Q: The target is the glutamine amidotransferase type-2 domain of a probable glutamine--fructose-6-phosphate aminotransferase from Acanthamoeba polyphaga mimivirus: CGISACLNHTNNSAMTSVVNALTKLQNRGYDSAGICTTSNGKFNFVKSVSDDTNNAIHYIKNNPLANHHCSIAIGHTRWATHGEKTIENAHPHFDASGRFSLIHNGIIENYDQIKSMLVESQNYQFYGQTDTEVAVAYLSYLLSENKTWFDFNESLKGSWAIIALDKFNPEKLYFMRNGSPLIIGFNETNTKAMIVSELSGFDSDISQYCIVGDNDYGYITNN

The starting binder is a nanobody: EVQLVESGGGVVQPGGSLRLSCAASGFTISSVAMYWYRQAAGIERELIATINKGGSTEYVDSVKGRFTISRDNSENTMYLQMNSLRAEDTGLYYCARLTFRAGRLGYWGQGTLVTVSS

Computed backbone of the complex, before any changes:
Amino acid sequence: CGISACLNHTNNSAMTSVVNALTKLQNRGYDSAGICTTSNGKFNFVKSVSDDTNNAIHYIKNNPLANHHCSIAIGHTRWATHGEKTIENAHPHFDASGRFSLIHNGIIENYDQIKSMLVESQNYQFYGQTDTEVAVAYLSYLLSENKTWFDFNESLKGSWAIIALDKFNPEKLYFMRNGSPLIIGFNETNTKAMIVSELSGFDSDISQYCIVGDNDYGYITNN
Amino acid sequence: EVQLVESGGGVVQPGGSLRLSCAASGFTISSVAMYWYRQAAGIERELIATINKGGSTEYVDSVKGRFTISRDNSENTMYLQMNSLRAEDTGLYYCARLTFRAGRLGYWGQGTLVTVSS
């Protein structure tokens, strides 16, 4: 599984950086891919699965969204080892309100307990088979209950590298890490930031980076 | 039975104001998060604002500072005060309490039309 995200307001090329990173990460034969951006109160996204003819990244690269001018974007590649290779299981996942878009590497070990609570107390219906769909639903639920990102971080058990977009805060690239790799890099002028799961995902103009620590969460923004 | 009824839409000039109402029945409006969506012609329904269970509000940038959610628990009604209206605010406005009993859709009203034109 591979994570890529980018902020770049200087030339609005964030999606290009995300797609380039995913292309570099695809060496592992991934079964699905997705990209997403937010602007004007909307998510714009495309997800794909591989078939007999082409891998998932090929279909992403040929979609018009891959060349979309935007200042913020996220992208993901997934290897389906136990769940089916379906669009519903591809990242990003969205919560029911349409507020959040979320990508994740790792295994959320308590997702069954969270899923059961959401189904029973909120009549939540899940379409995919991933712990990630449960995670984004839970984030939205906690915030709807007047809880915080701190409460979200404290509630999860297991391993994760999480990136999220929030339609209500479209200038912020949210991240959380515990166990799974997540690296933040900046260009020399601090006008572009990327978040990736592996160093090989960075564009060549990324000159400085830091490894996100376990139990760290926050956001990056242009300021 | 859960029902949501929107009202208060109409025709207004740019820069004008409208107050939309979302009357709820079958549940207590303050016991859950509530949402406002809008749908311009030819476009999918888009989330624009929310009020959570504790009363905290969030808005998309295009309406932030111009629109305000409130609720009146004695009338079991949520409101959307829309000020400084612009042509791009034209559309059908829905209130929602999201549940997933019927797929990804929650409980929705029929919508109320807002037209901003000179």
């Amino acid at each position: 599984c591979g994570i890529s995200a980018c902020l770049n307001h200087t030339n609005n090329s964030a999606m290009t950086s995300v797609v380039n990173a995913l292309t570099k990460l695809q060496n592992r034969g991934y079964d699905s891919a997705g990209i997403c951006t937010t602007s004007n109160g909307k998510f714009n996204f495309v997800k794909s699965v591989s078939d007999d003819t082409n891998n998932a990244i090929h279909y992403i690269k040929n979609n018009p969204l891959a060349n979309h001018h935007c200042s913020i974007a996220i992208g993901h590649t997934r290897w389906a080892t136990h769940g089916e290779k379906t669009i519903e299981n591809a990242h990003p996942h969205f919560d029911a309100s349409g507020r959040f878009s979320l990508i994740h590497n790792g295994i959320i070990e308590n997702y069954d307990q969270i899923k059961s609570m959401l189904v029973e107390s909120q009549n939540y219906q899940f379409y995919g088979q991933t712990d990630t769909e449960v995670a984004v639903a839970y984030l939205s639920y906690l915030l709807s209950e007047n809880k915080t990102w701190f409460d979200f971080n404290e509630s999860l058990k297991g391993s994760w590298a999480i990136i999220a977009l929030d339609k209500f805060n479209p200038e912020k690239l949210y991240f959380m890490r515990n166990g799974s790799p997540l690296i933040i890099g900046f260009n020399e002028t601090n006008t572009k930031a990327m978040i990736v799961s592996e160093l090989s995902g960075f564009d060549s103009d990324i000159s400085q980076y830091c490894i996100v620590g376990d139990n760290d969460y926050g956001y990056i923004t242009n300021n | 039975e859960v029902q949501l009824v929107e009202s208060g839409g109409g025709v207004v000039q740019p820069g004008g104001s409208l107050r939309l109402s979302c009357a709820a029945s079958g549940f207590t409006i303050s016991s859950v998060a509530m949402y406002w969506y809008r749908q311009a012609a030819g476009i999918e329904r888009e989330l624009i604002a929310t009020i959570n269970k504790g009363g905290s509000t969030e808005y998309v940038d295009s309406v932030k500072g111009r629109f305000t959610i409130s609720r009146d628990n004695s009338e079991n009604t949520m409101y959307l005060q829309m000020n400084s209206l612009r042509a791009e605010d034209t559309g059908l406005y829905y209130c929602a309490r999201l549940t997933f009993r019927a797929g990804r859709l929650g409980y929705w009203g029929q919508g109320t039309l807002v037209t901003v034109s000179s």

Where do they meet?

A: The nanobody covers target loops around Ser97, Tyr124 and Phe168, and the helix carrying Ser144. Numbering is sequential along each chain, with no antibody scheme. All structures and binding outcomes here are computed, not measured.

Q: In CDR2, Asn52 touches target Ser144 and hydrogen-bonds to Asn146 and the Leu143 backbone. What does N52L do?

A: It gives a large predicted loss, and the mutant cannot be placed reliably on the target. Leucine's side chain cannot form those hydrogen bonds, which probably explains the cost.

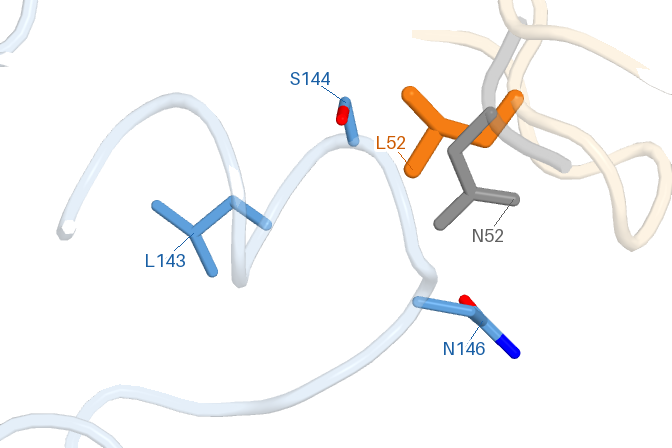
N52L, with the old side chain gray, the new one orange, and target Leu143, Ser144 and Asn146 blue. Throughout, dashed lines are the polar contacts of just the one model drawn; the text follows the consensus of the predictions, so the two can differ.

Q: Ala33 in CDR1 rests against target Ser144. What about A33R?

A: This mutant is predicted to bind much more weakly. No dependable pose emerges, but arginine may be too long for the space.

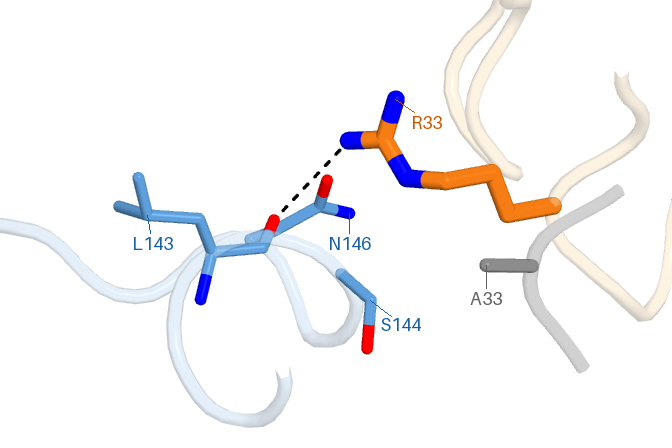
A33R beside target Leu143, Ser144 and Asn146.

Q: And T50Y, where the CDR2 threonine contacts target Phe168?

A: Predicted binding is about the same, so the start remains the reference. Tyrosine keeps that contact, reaches target Ser144 and hydrogen-bonds to Arg99, yet the additions bring no evident benefit.

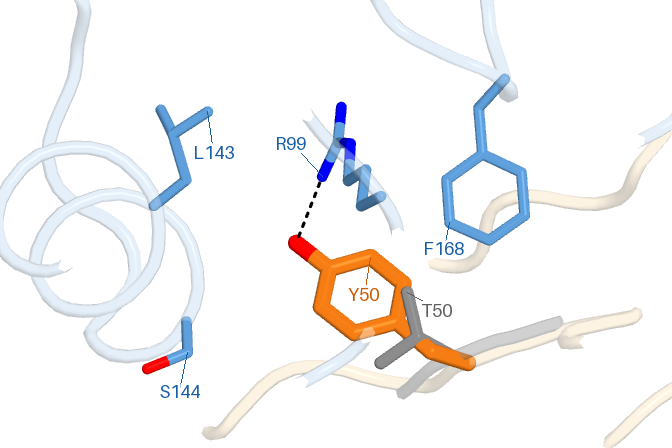
T50Y with target Arg99, Ser144 and Phe168.

Q: Lys53 in CDR2 forms a salt bridge with target Glu145 and a backbone-to-backbone hydrogen bond with Ser144. How does K53N fare?

A: The prediction hardly moves. Asparagine retains the backbone bond and hydrogen-bonds to Glu145, while binder Leu98 leaves target Ser97. A neutral polar group seems able to replace the charge.

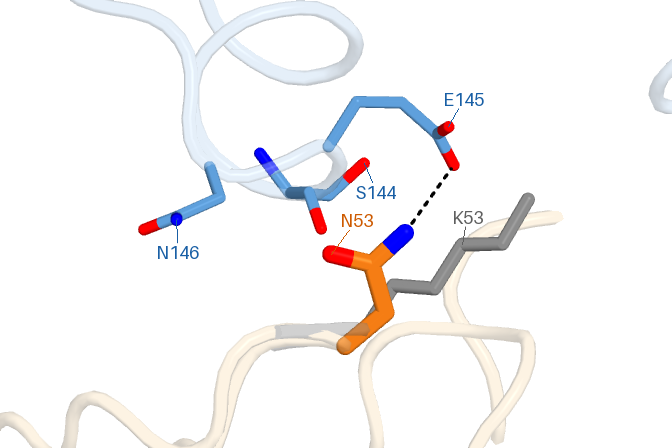
K53N near target Ser144, Glu145 and Asn146.

Q: In CDR3, Leu98 lies against target Ser97. What happens with L98F?

A: There is a predicted gain, and this mutant becomes the reference. Phe98 settles among target Gln122, Tyr124, Ser140, Tyr141 and Ser144. Binder Thr99 gains a hydrogen bond to the Gln122 backbone, while binder Phe100 leaves Tyr124. A flat aromatic ring plausibly suits this tyrosine-lined pocket.

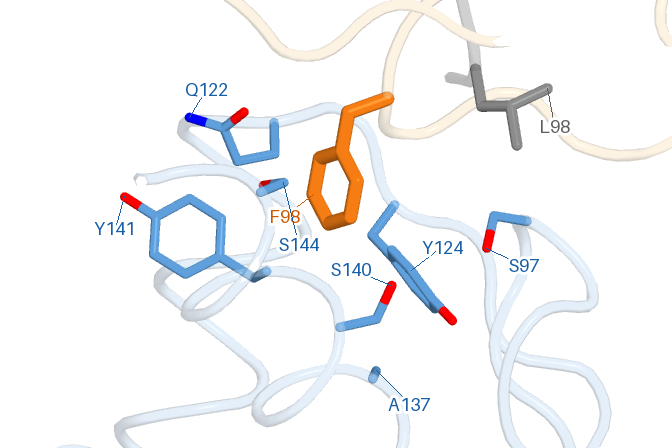
L98F among target Ser97, Gln122, Tyr124, Ser140 and Tyr141.

Q: In that reference, CDR3's Arg101 touches and hydrogen-bonds to target Tyr127. What does R101K change?

A: Predicted binding stays level, and arginine is retained. Lysine only grazes target Gln125, suggesting that the Tyr127 contact contributes little.

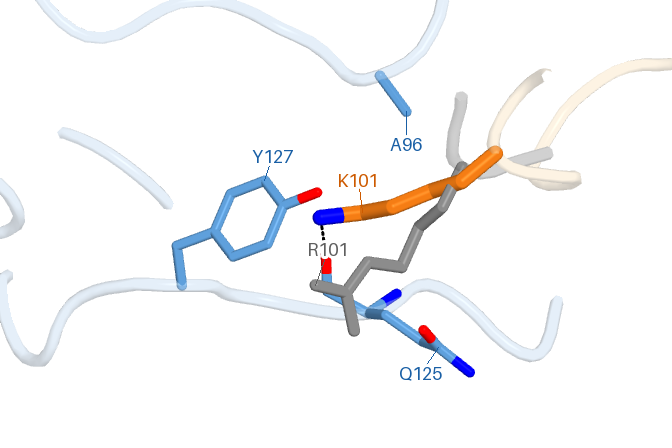
R101K with target Ala96, Gln125 and Tyr127.

Q: What about A33T, at the CDR1 alanine against target Ser144?

A: The predicted loss is large, with no trustworthy pose to inspect. Even threonine's modest branched side chain may crowd the target helix.

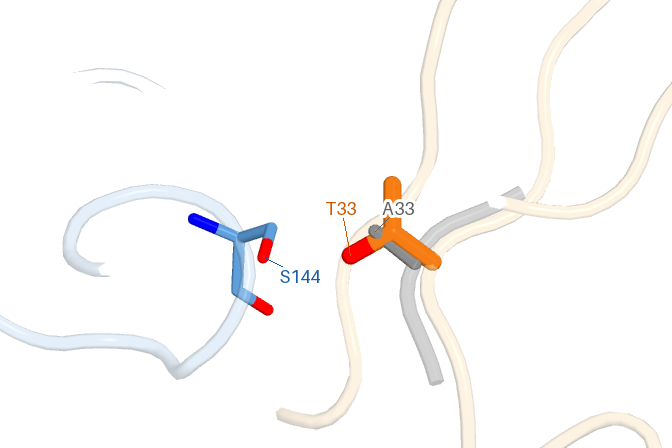
A33T beside target Ser144.

Q: Arg104 in CDR3 just brushes target Gln125. How does R104Y compare?

A: It is predicted to bind about as tightly, so the reference stands. Tyrosine finds no lasting target contact, so apparently little is given up or added.

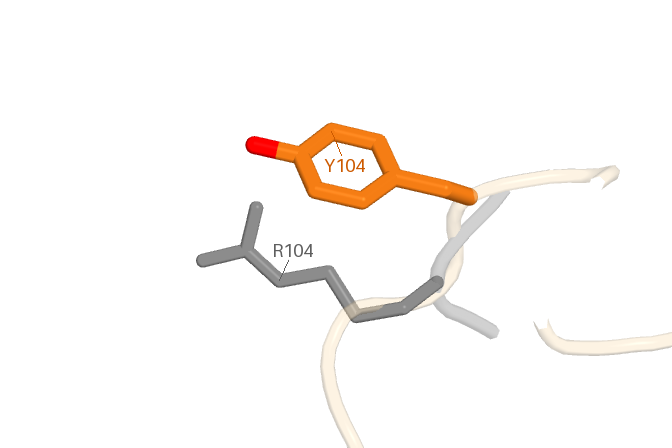
R104Y, with the old binder laid onto the new pose and no target residue close enough to draw.

Q: Phe100 in CDR3 now makes only glancing contact with target Ala96. What follows from F100G?

A: The mutant is predicted to bind more tightly, making L98F+F100G the reference. Gly100 lightly touches target Ala96, Tyr124 and Gln125, and binder Thr99 loses its packing against Tyr124. These contacts don't explain the gain, though glycine may let the loop bend more comfortably.

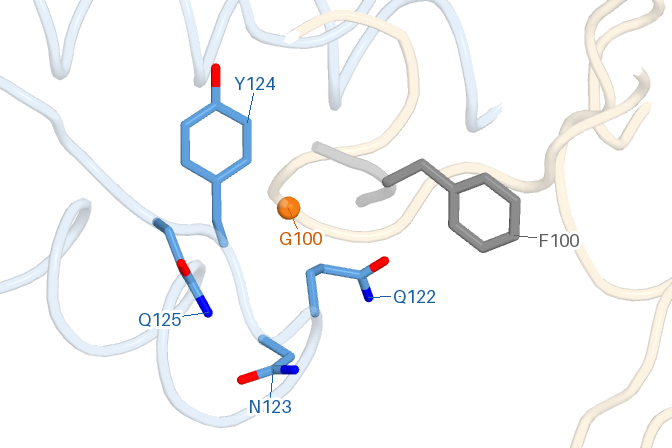
F100G near target Gln122, Tyr124 and Gln125, with the old binder laid onto the new pose.

Q: Its neighbour Thr99 skims target Gln122. What does T99W do?

A: It brings a large predicted gain and joins the reference. Trp99 occupies the pocket of target Gln122, Tyr124, Ser140, Tyr141 and Ser144, while binder Phe98 moves onto target Ala96 and Ser97. Covering both patches with aromatic rings probably outweighs a few lost framework contacts, including a salt bridge from binder Glu46 to target Lys42.

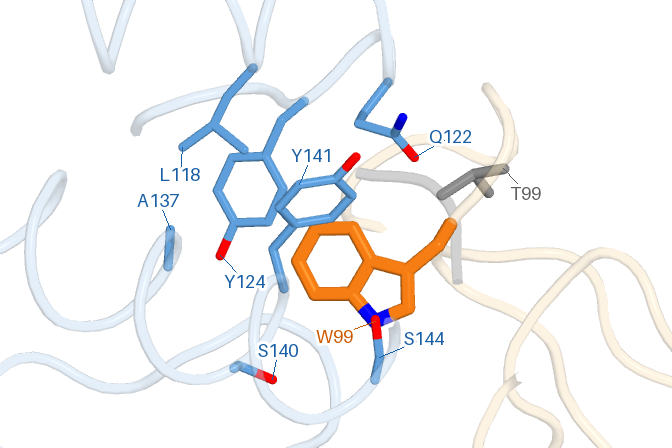
T99W among target Gln122, Tyr124, Ser140, Tyr141 and Ser144.

Q: With Trp99 in that pocket, what is the effect of W99F?

A: Binding is predicted to be much weaker. Phe99 makes only faint contacts, binder Phe98 shifts from target Ala96 and Ser97 to Ser140 and Tyr141, and binder Gly100 loses a backbone hydrogen bond to target Gln122. The arrangement seems to depend on tryptophan's larger ring system.

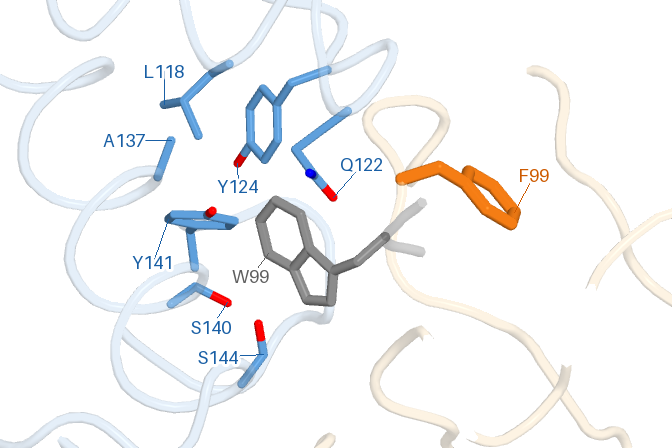
W99F with target Gln122, Tyr124, Ser140 and Tyr141.

Q: Gly103 in CDR3 lies just within reach of target Gln122, Asn123 and Gln125. What about G103A?

A: A large predicted loss results. Alanine only brushes Asn123. Binder Arg101 loses its hydrogen bond to the target's Glu120 backbone and its packing with Gln122, and binder Arg104 leaves target Tyr124. The added methyl may reshape the loop.

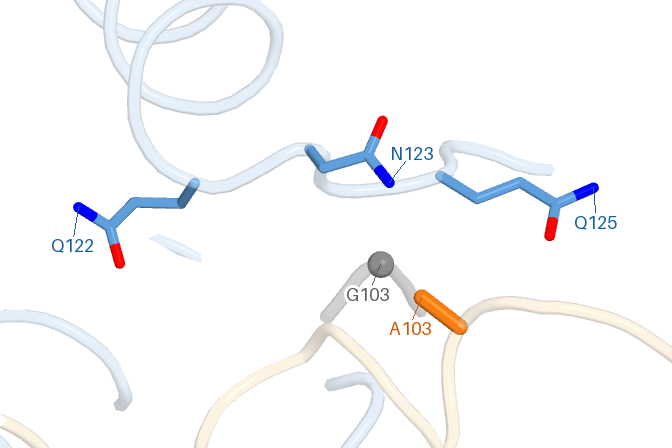
G103A near target Gln122, Asn123 and Gln125.

Q: And G103S, at the same lightly touching glycine?

A: That is also a predicted loss, though a smaller one. Serine has no consistent target contact, and binder Arg104 loses a hydrogen bond to the target's Gln125 backbone. Both substitutions disturb neighbours, suggesting that this loop shape relies on glycine's backbone freedom.

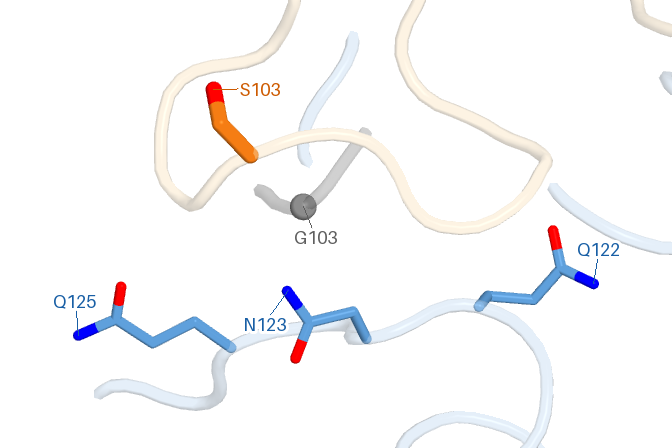
G103S near target Gln122, Asn123 and Gln125.

Q: Back in CDR2, Thr50 still contacts target Phe168. How does T50I fare?

A: It is predicted to bind far more weakly. Isoleucine keeps that contact, but binder Asn52 loses its hydrogen bonds to target Leu143 and Asn146. Threonine and the tolerated tyrosine both carry a hydroxyl, so polarity may matter more than size, although T50Y is compared with a different reference.

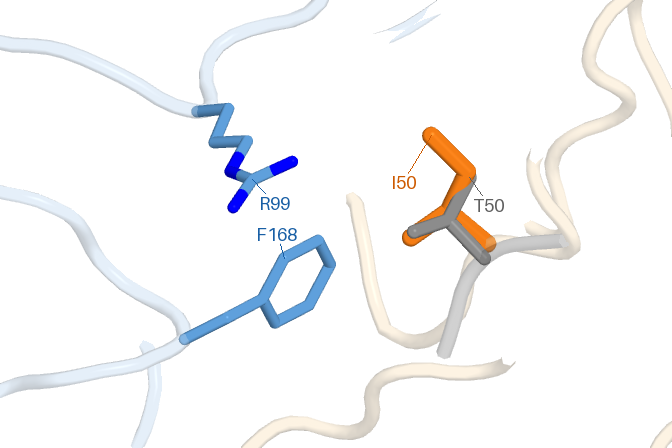
T50I beside target Arg99 and Phe168.

Q: What does A33Y do at the CDR1 alanine facing target Ser144?

A: It causes a large predicted loss. Tyrosine touches Ser144 and hydrogen-bonds to target Arg99, but binder Asn52 loses its bond to target Leu143 and its packing against Ser144 and Asn146. As with arginine and threonine, crowding is the likely cause.

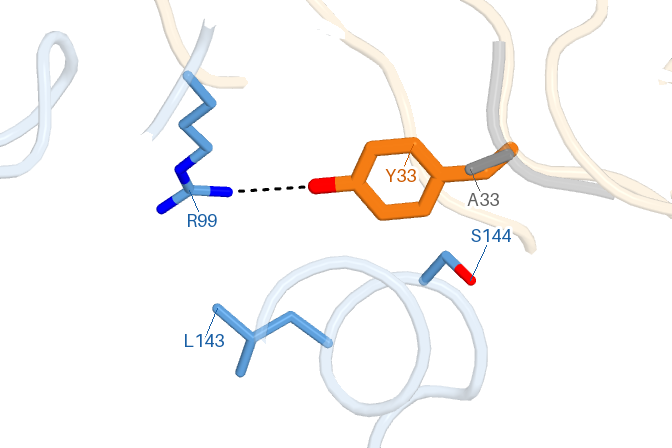
A33Y with target Arg99, Leu143 and Ser144.

Q: Which design ranks highest overall?

A: L98F+T99W+F100G, with a confidently modelled interface and a large predicted gain over the start. Its sequence is: EVQLVESGGGVVQPGGSLRLSCAASGFTISSVAMYWYRQAAGIERELIATINKGGSTEYVDSVKGRFTISRDNSENTMYLQMNSLRAEDTGLYYCARFWGRAGRLGYWGQGTLVTVSS

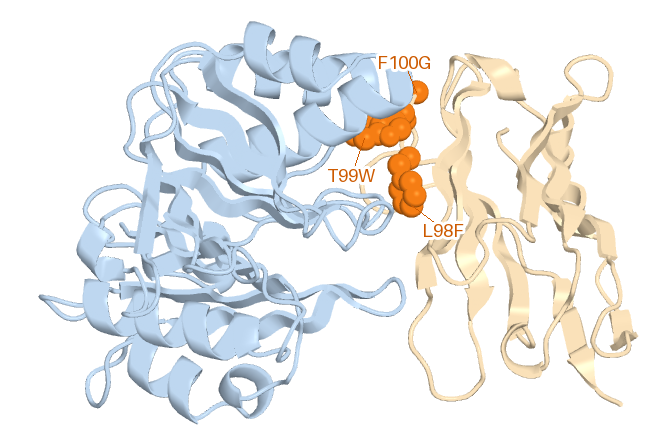
The final complex, with the target pale blue, the binder pale orange and L98F+T99W+F100G as orange spheres.

Q: What does this target want from a binder?

A: The predictions favor tryptophan at binder position 99, in the pocket lined by target Tyr124 and Tyr141, with phenylalanine at 98 over target Ala96 and Ser97. They favor glycine at binder positions 100 and 103, probably for loop shape. In that setting, binder Arg101 hydrogen-bonds to the target's Glu120 backbone and binder Arg104 forms a salt bridge with target Glu133, although both tolerate a substitution in an earlier reference.

Outside CDR3, the predictions favor a small Ala33 against the target helix, Asn52 with its hydrogen bonds intact, a hydroxyl-bearing residue at 50, and a polar partner for target Glu145 at 53. They argue against bulk at 33, purely aliphatic replacements at 50 or 52, a smaller ring at 99, and even a small side chain at 103.